The target, a C2H2-type domain-containing protein from Thermoprotei (possibly a single domain of it): MPSASALASKLVPYVARIAAGIRVDRKKIEEIAGPSMARIALEVIDRVVPWIVTTRNGLLRCGLCGKGPFTKRGLYLHLIRVHQADIRYMIEDELERLIKVMHTYGAWKI

The starting binder, a nanobody: QVQLVESGGGLVQAGGSLRLSCAASGITSDIAWMAWYRQDPGKQRALVARIFRRGFTYYDDSVKGRFTISRDNAKNTVHLQMNSLKPEDTAVYYCNAKEGGSAIEYWGQGTQVTVSS

Computed backbone of the complex, before any changes:
């Protein structure tokens, strides 16, 4: 069974694209996570994206280091080249947190 | 309510060392990472170092090999050991903490570091 670390690594490019405002196919995210983890993976992405991008005067800035402004492509490349490990650890931590919550309460509250 | 208080700043000659400390109060067990940022006058805050709750660290290239971030989870304290200081390290240094599972983050008031040549 793939670990939270393995799944986090696969999700980094999608989180970076979404943060940069680049379209992604949600079906591909679901396929990567598999049926049991698809909803958790999408929730983790929603939690992490706001951490890694900010907007100032309508312009994109990196939420992790404050550099900018960037174009969409520029921010994506910056996140991958400079912050890939940061983003991976953020995704992994949130995956483990949500899995732990699931075990505590038995099922997701929907 | 979470509060972050920095200490350990001051004036030091180039080549010297300082150790910054950040004491957190009101922290729950949900802090995902803590970090140090610095801000030059007229510029944006820039990341210096980050430490995740599991111990992974990240350093800006300008400080690698000279600065070390460490964390005492039992005391909710993060430290920045700054060695081989240069005049370009002169800035206000801010402690930062990010709450897991939310968009909430906390900032200290800052501590001045001044490195004379």
């Amino acid at each position: 069974m793939p670990s939270a670390s393995a799944l986090a690594s696969k999700l980094v490019p999608y989180v970076a694209r979404i943060a940069a405002g680049i379209r992604v196919d949600r079906k591909k995210i679901e396929e990567i996570a598999g049926p049991s983890m698809a909803r958790i993976a999408l929730e983790v992405i929603d939690r992490v994206v706001p951490w890694i991008v900010t907007t100032r005067n309508g312009l994109l800035r990196c939420g992790l280091c404050g550099k900018g402004p960037f174009t969409k492509r520029g921010l994506y490349l910056h996140l991958i080249r400079v912050h890939q490990a940061d983003i991976r650890y953020m995704i992994e931590d949130e995956l483990e947190r949500l899995i732990k919550v699931m075990h505590t309460y038995g099922a997701w509250k929907i | 309510q979470v509060q972050l208080v920095e200490s350990g700043g001051g004036l030091v000659q180039a080549g010297g060392s300082l150790r910054l400390s950040c004491a957190a109060s009101g922290i729950t067990s949900d802090i995902a990472w803590m970090a140090w940022y610095r801000q030059d006058p007229g510029k944006q805050r820039a990341l210096v170092a980050r430490i995740f709750r599991r111990g992974f660290t990240y350093y800006d290239d300008s400080v690698k090999g000279r600065f070390t971030i460490s964390r005492d989870n039992a005391k909710n304290t993060v430290h920045l050991q700054m060695n081989s200081l240069k005049p370009e390290d002169t800035a206000v240094y801010y402690c930062n903490a990010k709450e897991g599972g939310s968009a909430i983050e906390y900032w200290g008031q800052g501590t001045q570091v001044t490195v004379s040549s």

The site centred on a target helix bearing Asp86, Tyr89, Met90, Asp93, Glu94 and Arg97, alongside Trp51 and a loop containing Leu64 and Cys65. The nanobody faced it with all three CDR loops and part of its framework. Numbering is sequential along each chain, and swapped residues are always the binder's. All structures and outcomes came from computational prediction, and nothing was measured in a laboratory.

Trial 1 was Phe56Arg/Gly100Ala. In CDR2, Phe56 lay against the target's Ala85 and Tyr89; in CDR3, Gly100 grazed its Glu94 and Arg97. Predicted binding was essentially unchanged. The arginine kept the ring's contacts and added a salt bridge to Asp86, and the alanine met Arg97, but lost framework hydrogen bonds may have offset these gains.

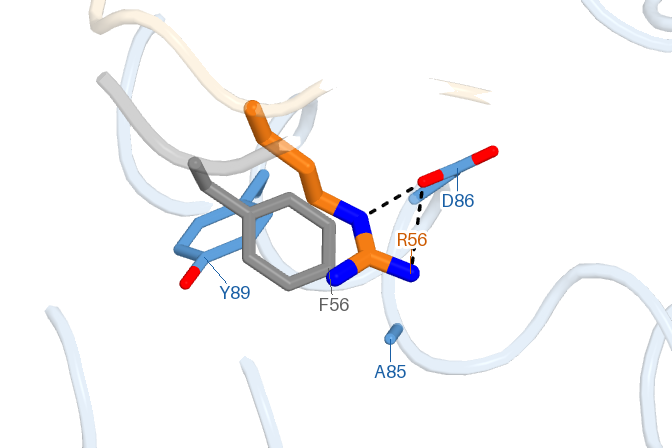
Phe56Arg beside Ala85, Asp86 and Tyr89, with the old side chain gray, the new one orange and target residues blue. Throughout, dashed lines are the polar contacts of just the one model drawn; the text goes by what most predictions agree on, which may be fewer bonds.

Trial 2, Phe56Thr/Lys98Pro, replaced the same ring and a CDR3 lysine resting on the target's Trp51. The variant was predicted to bind worse and could not be placed reliably. Threonine may have been too short to cover Tyr89, or proline may have distorted the loop.

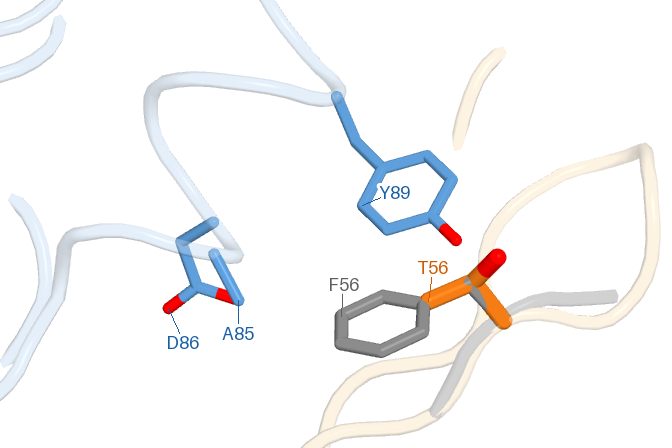
Phe56Thr laid onto the earlier pose, with target Ala85, Asp86 and Tyr89.

Trial 3 tested Arg50Leu/Ala103Phe. Arg50 in CDR2 hydrogen-bonded to the target's Leu64 backbone and paired with Asp86, while Ala103 in CDR3 brushed Trp51. This pair was predicted to bind worse, with no dependable pose. Leucine can make neither polar link, and the phenyl ring may have lacked room.

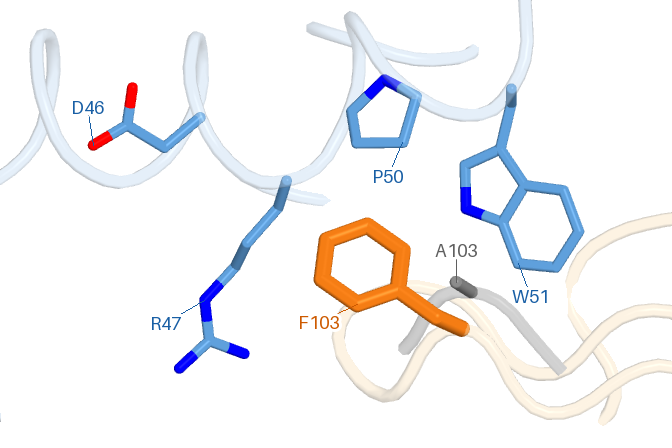
Ala103Phe near target Asp46, Arg47, Pro50 and Trp51.

In trial 4, Phe52Ser/Gly100Val changed the CDR2 ring seated on the target's Asp86, Tyr89 and Met90, along with the lightly engaged glycine. The design was predicted to bind worse, and its placement was uncertain. Serine probably left that largely hydrophobic patch uncovered, though valine may also have strained CDR3.

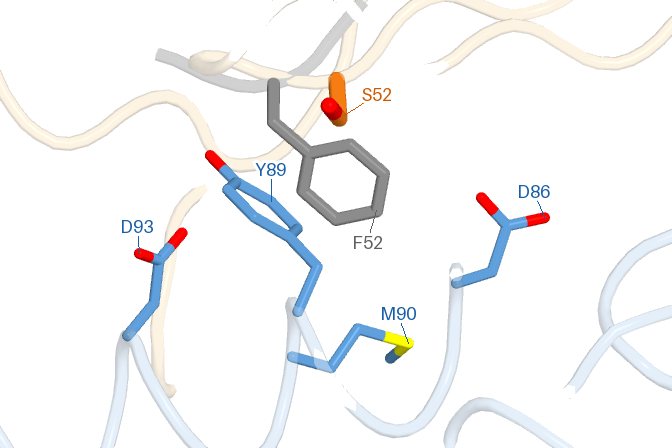
Phe52Ser with target Asp86, Tyr89, Met90 and Asp93.

Trial 5, Arg54Lys/Tyr58Phe, stayed within CDR2. Arg54 formed salt bridges with the target's Glu92, Asp93 and Glu96, and Tyr58 leaned on His83 and Asp86. The result was predicted to bind far better and became the working design. Lysine retained only the Glu96 bridge, while phenylalanine also reached Val82. Shedding the hydroxyl may have suited that spot, but the contacts hardly explain so large a gain.

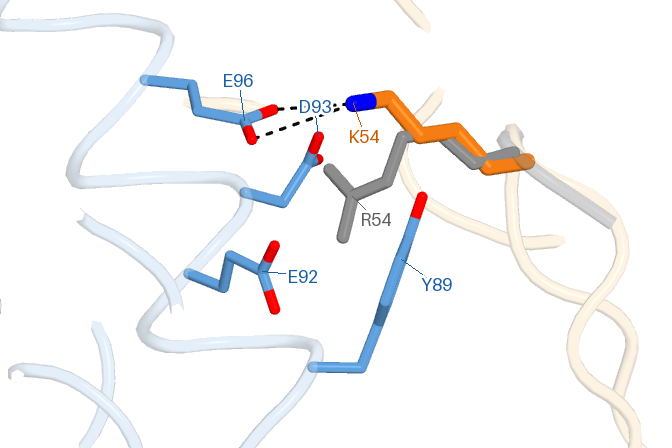
Arg54Lys with target Tyr89, Glu92, Asp93 and Glu96.

Trial 6 was Phe52Asn/Arg53Tyr. Phe52 covered the target's Tyr89 and Met90, and its neighbour Arg53 paired with Asp93 while lying near the like-charged Arg97. The variant was predicted to bind far worse, and no trustworthy complex emerged. Losing a hydrophobic anchor, a salt bridge or both could account for this.

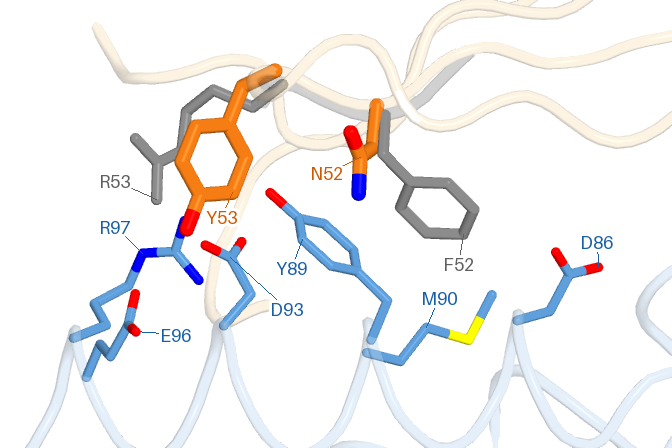
Phe52Asn/Arg53Tyr laid onto the earlier pose, with target Asp86, Tyr89, Met90, Asp93 and Arg97.

Trial 7 combined Ala32Val/Phe56Arg. Ala32 in CDR1 just reached the target's Asp93, and Phe56 now sat against Ala85 and Asp86. Predicted to bind better, the pair was carried forward. Valine met Trp51, and arginine lay along Ala85 and Tyr89 while pairing with Asp86, although the binder's Phe58 loosened its hold. Since Phe56Arg had brought no net gain in trial 1, valine or the changed background may have mattered.

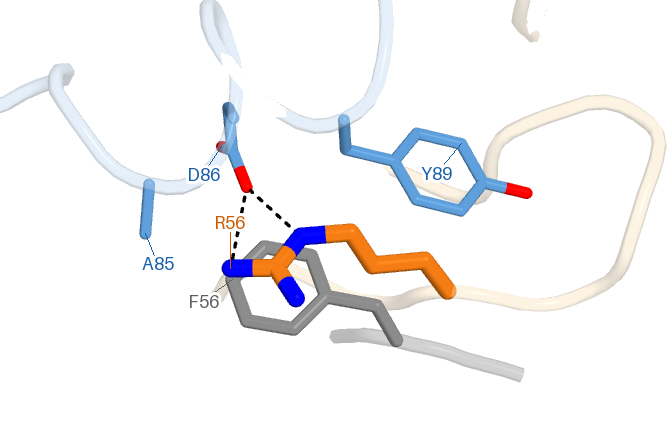
Phe56Arg with target Ala85, Asp86 and Tyr89.

Trial 8 was Trp33Phe/Phe58Arg. Trp33 in CDR1 touched the target's Trp51, Leu64 and Met90, whereas Phe58 only skimmed Val82, His83 and Asp86. This variant was predicted to bind better and became the working design. The smaller ring kept Leu64 and Met90, and the arginine bonded to the Val82 backbone and paired with Asp86. Trading a loose contact for directed polar ones plausibly helped, though neither swap was tested alone.

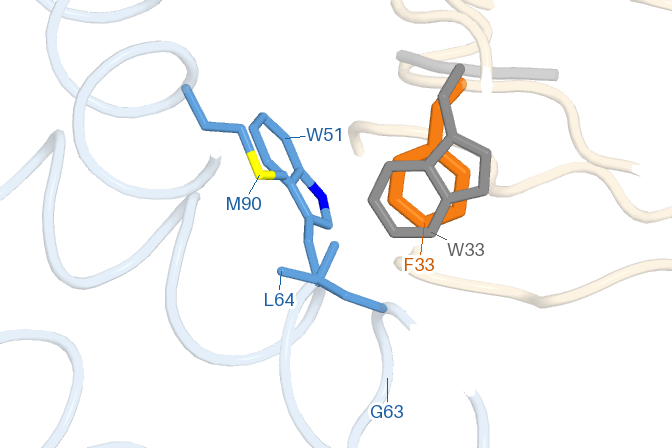
Trp33Phe among target Trp51, Gly63, Leu64 and Met90.

In trial 9, Phe33Gln/Ala103Gly altered the ring against the target's Leu64 and Met90 and the methyl group now against Pro50. The design was predicted to bind far worse, without a credible pose. Both swaps removed nonpolar surface from hydrophobic partners, a likely cause.

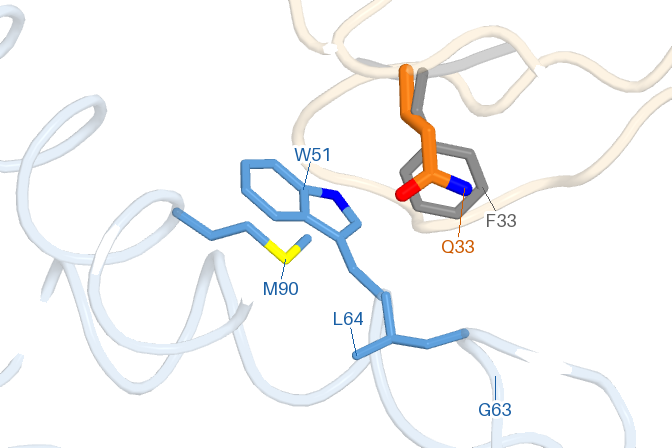
Phe33Gln among target Trp51, Gly63, Leu64 and Met90.

Trial 10 introduced Gly55Trp/Arg56Lys in CDR2. Gly55 grazed the target's Tyr89, while Arg56 rested on that ring and paired with Asp86. The pair was predicted to bind far worse, and its position was unresolved. The turn may have needed glycine's flexibility, or lysine may have been a poor substitute for arginine's flat head.

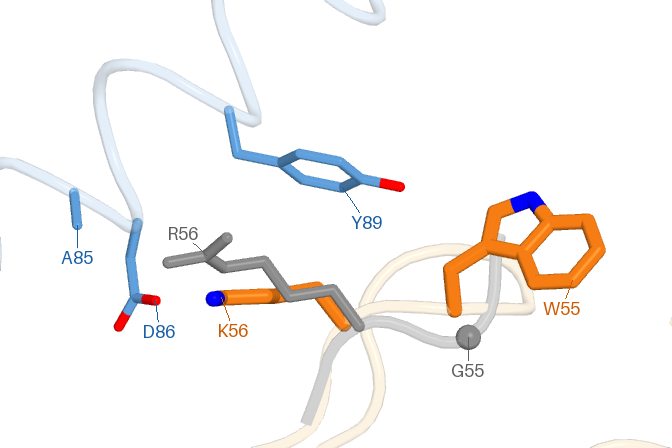
Gly55Trp/Arg56Lys with target Ala85, Asp86 and Tyr89.

Trial 11, Arg56His/Glu105Asn, changed that arginine again, with a CDR3 glutamate in faint contact with the target's Thr54. It was predicted to bind worse. Histidine kept Tyr89 but lost Asp86, and asparagine found no steady partner. Salt bridges from the binder's Arg53, Lys54 and Arg58 also disappeared, suggesting a weakened charge network.

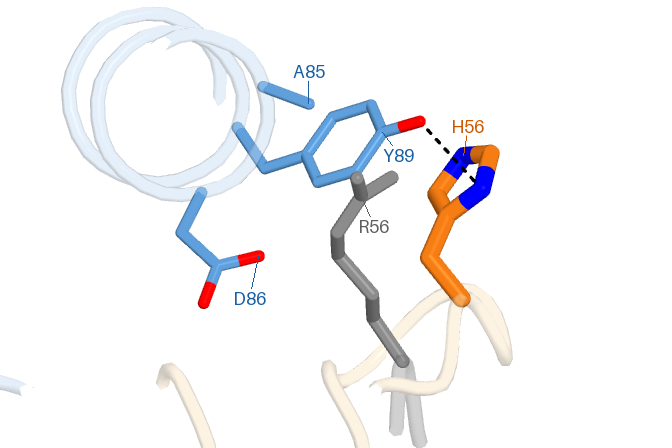
Arg56His with target Ala85, Asp86 and Tyr89.

Trial 12 was Ala103Val/Glu105Thr, at the CDR3 residues lying against the target's Pro50 and just reaching Thr54. The variant was predicted to bind far worse. Valine touched Arg47 as well as Pro50, and threonine brushed Trp51, but the binder's Phe33 and Tyr37 lost Leu64 and Cys65. The added bulk at 103 may have displaced the nanobody.

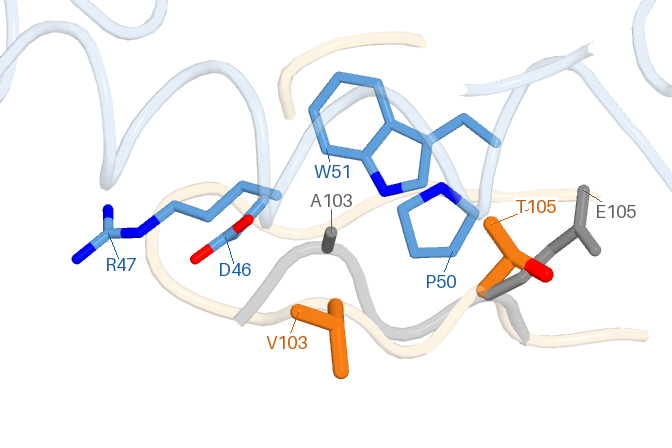
Ala103Val/Glu105Thr, with the old binder laid onto the new pose, near target Asp46, Arg47, Pro50 and Trp51.

Trial 13 tried Val32Phe/Arg50Tyr. Val32 rested on the target's Trp51, and Arg50 linked the Leu64 backbone to Asp86. This design was predicted to bind far worse. Tyrosine hydrogen-bonded to Asp86 but replaced neither the charge nor the backbone bond. Phe32 reached Met90 as the binder's Phe33 lost it, so crowding may have contributed.

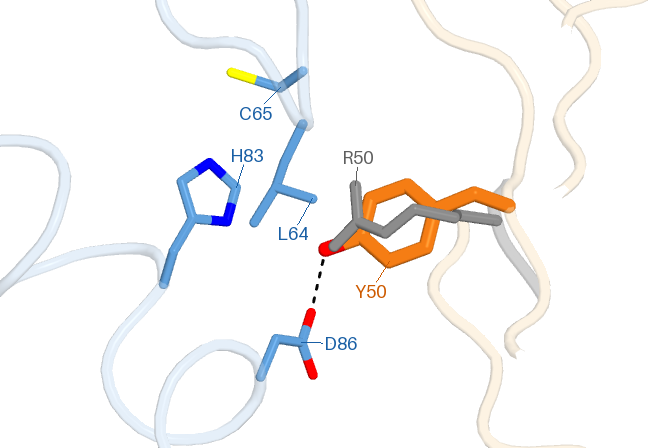
Arg50Tyr with target Leu64, Cys65, His83 and Asp86.

In trial 14, Arg53Tyr/Ala103Leu replaced the arginine now paired with the target's Asp93 and Glu94, and the alanine against Pro50. The variant was predicted to bind far worse and found no convincing pose. Tyrosine removed the like charge beside Arg97 but could not form the salt bridges, and leucine may have been too large.

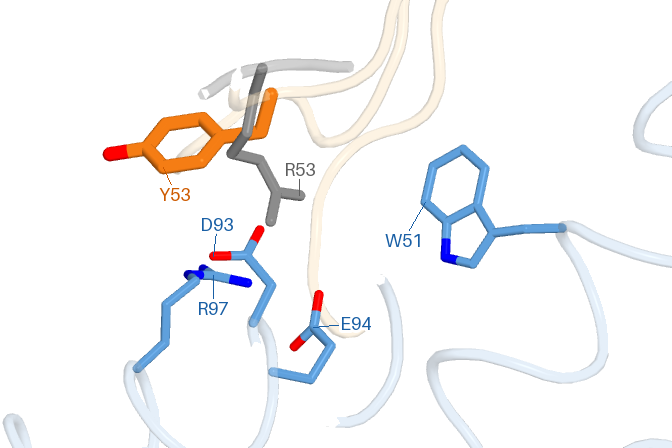
Arg53Tyr with target Trp51, Asp93, Glu94 and Arg97.

Trial 15, Phe52Ala/Arg53Lys, changed the ring over the target's Tyr89 and Met90 and the arginine spanning Asp93 and Glu94. It was predicted to bind far worse, with no reliable placement. Because lysine preserved the charge, the missing ring was the likelier cause, though arginine's shape may also have mattered.

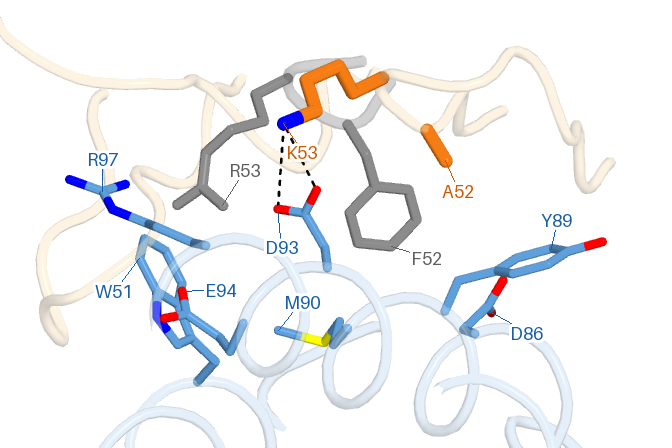
Phe52Ala/Arg53Lys with target Asp86, Tyr89, Met90, Asp93 and Glu94.

Trial 16 was Lys54Arg/Glu105Asp. Lys54 by now paired with the target's Asp93, and Glu105 skimmed Thr54. Predicted binding stayed about level, so the working design stood. Arginine bridged to Asp93 and Glu96, while aspartate remained peripheral. Either positive residue seemed acceptable at 54, hinting that trial 5 owed more to Tyr58Phe.

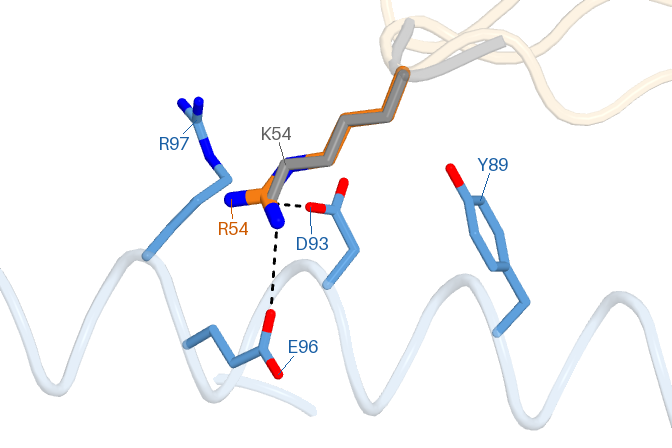
Lys54Arg with target Tyr89, Asp93, Glu96 and Arg97.

Trial 17 tested Val32Ile/Arg58Lys, at residues contacting the target's Trp51 and its Val82 backbone and Asp86, respectively. The variant was predicted to bind about as well and was not adopted. Both replacements reproduced the old contacts, which probably explains the tolerance.

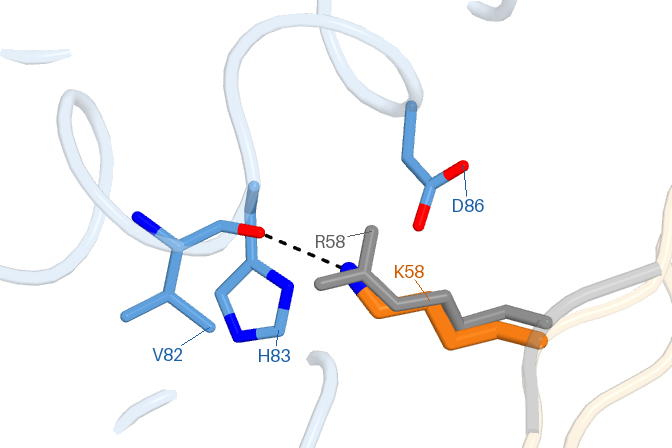
Arg58Lys with target Val82, His83 and Asp86.

Trial 18, Val32Ala/Phe52Ile, changed the valine on the target's Trp51 and the ring on Asp86, Tyr89 and Met90. The pair was predicted to bind far worse. Alanine still touched Trp51, and isoleucine kept Tyr89 and Met90 but missed Asp86. The binder also lost contacts with Leu64, Cys65 and Asp93, suggesting that the smaller side chains seated it poorly.

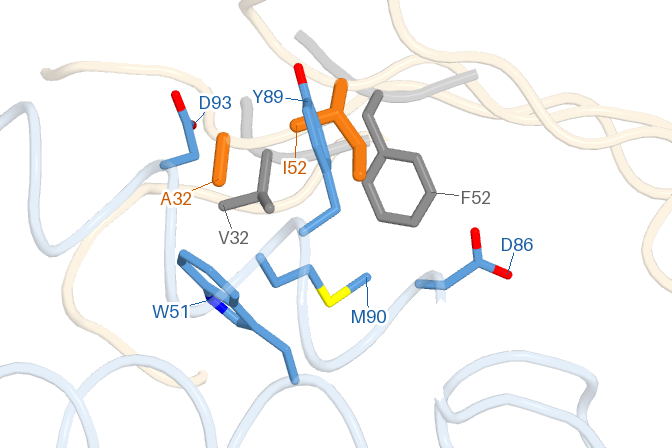
Val32Ala/Phe52Ile with target Trp51, Asp86, Tyr89, Met90 and Asp93.

Trial 19 was Arg50Met/Gly55Lys, replacing the arginine between the target's Leu64 and Asp86 and the glycine near Tyr89. It was predicted to bind far worse. Methionine lay against Leu64 but lost both polar links, and lysine merely brushed Tyr89. The missing links offered a likely explanation, although losing glycine could also have hurt.

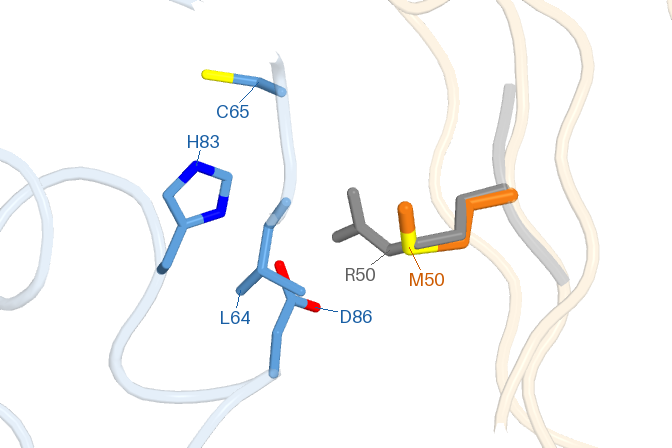
Arg50Met with target Leu64, Cys65, His83 and Asp86.

The best design was the one from trial 8, carrying Ala32Val/Trp33Phe/Arg54Lys/Phe56Arg/Tyr58Arg relative to the start. It had a confidently modelled interface and was predicted to bind far better than the original nanobody.

Its sequence: QVQLVESGGGLVQAGGSLRLSCAASGITSDIVFMAWYRQDPGKQRALVARIFRKGRTRYDDSVKGRFTISRDNAKNTVHLQMNSLKPEDTAVYYCNAKEGGSAIEYWGQGTQVTVSS

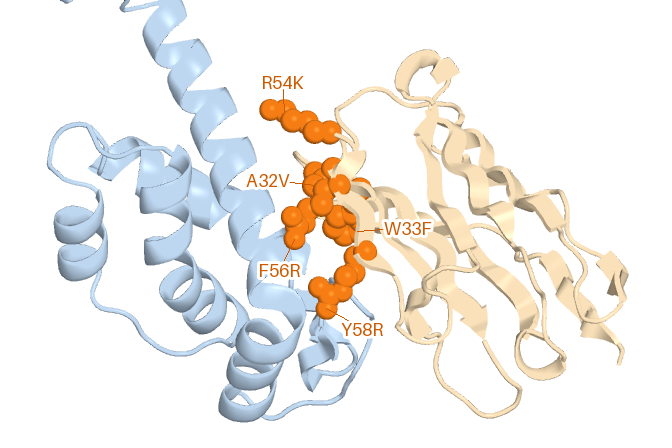
The final complex, with the target pale blue, the binder pale orange and the side chains that differ from the start as orange spheres.

Although swaps always came in pairs, leaving individual roles inferred, the predictions favored a hydrophobic centre ringed by positive charge. The centre comprised the binder's Phe52 over the target's Tyr89 and Met90, Phe33 against Leu64 and Met90, and valine or isoleucine at 32 against Trp51. Around it, Arg50, Arg56 and arginine or lysine at 58 converged on the target's Asp86, with 50 and 58 also bonding to backbone. Arg53 and either positive residue at 54 served the acidic patch around Asp93.

The predictions also favored keeping the binder's Gly55 and Ala103: every variant that enlarged either, or trimmed 103 to glycine, was predicted to bind worse. They likewise argued against polar or smaller residues at 52, glutamine at 33, and uncharged residues at 50 or 53, even ones that still touched the target.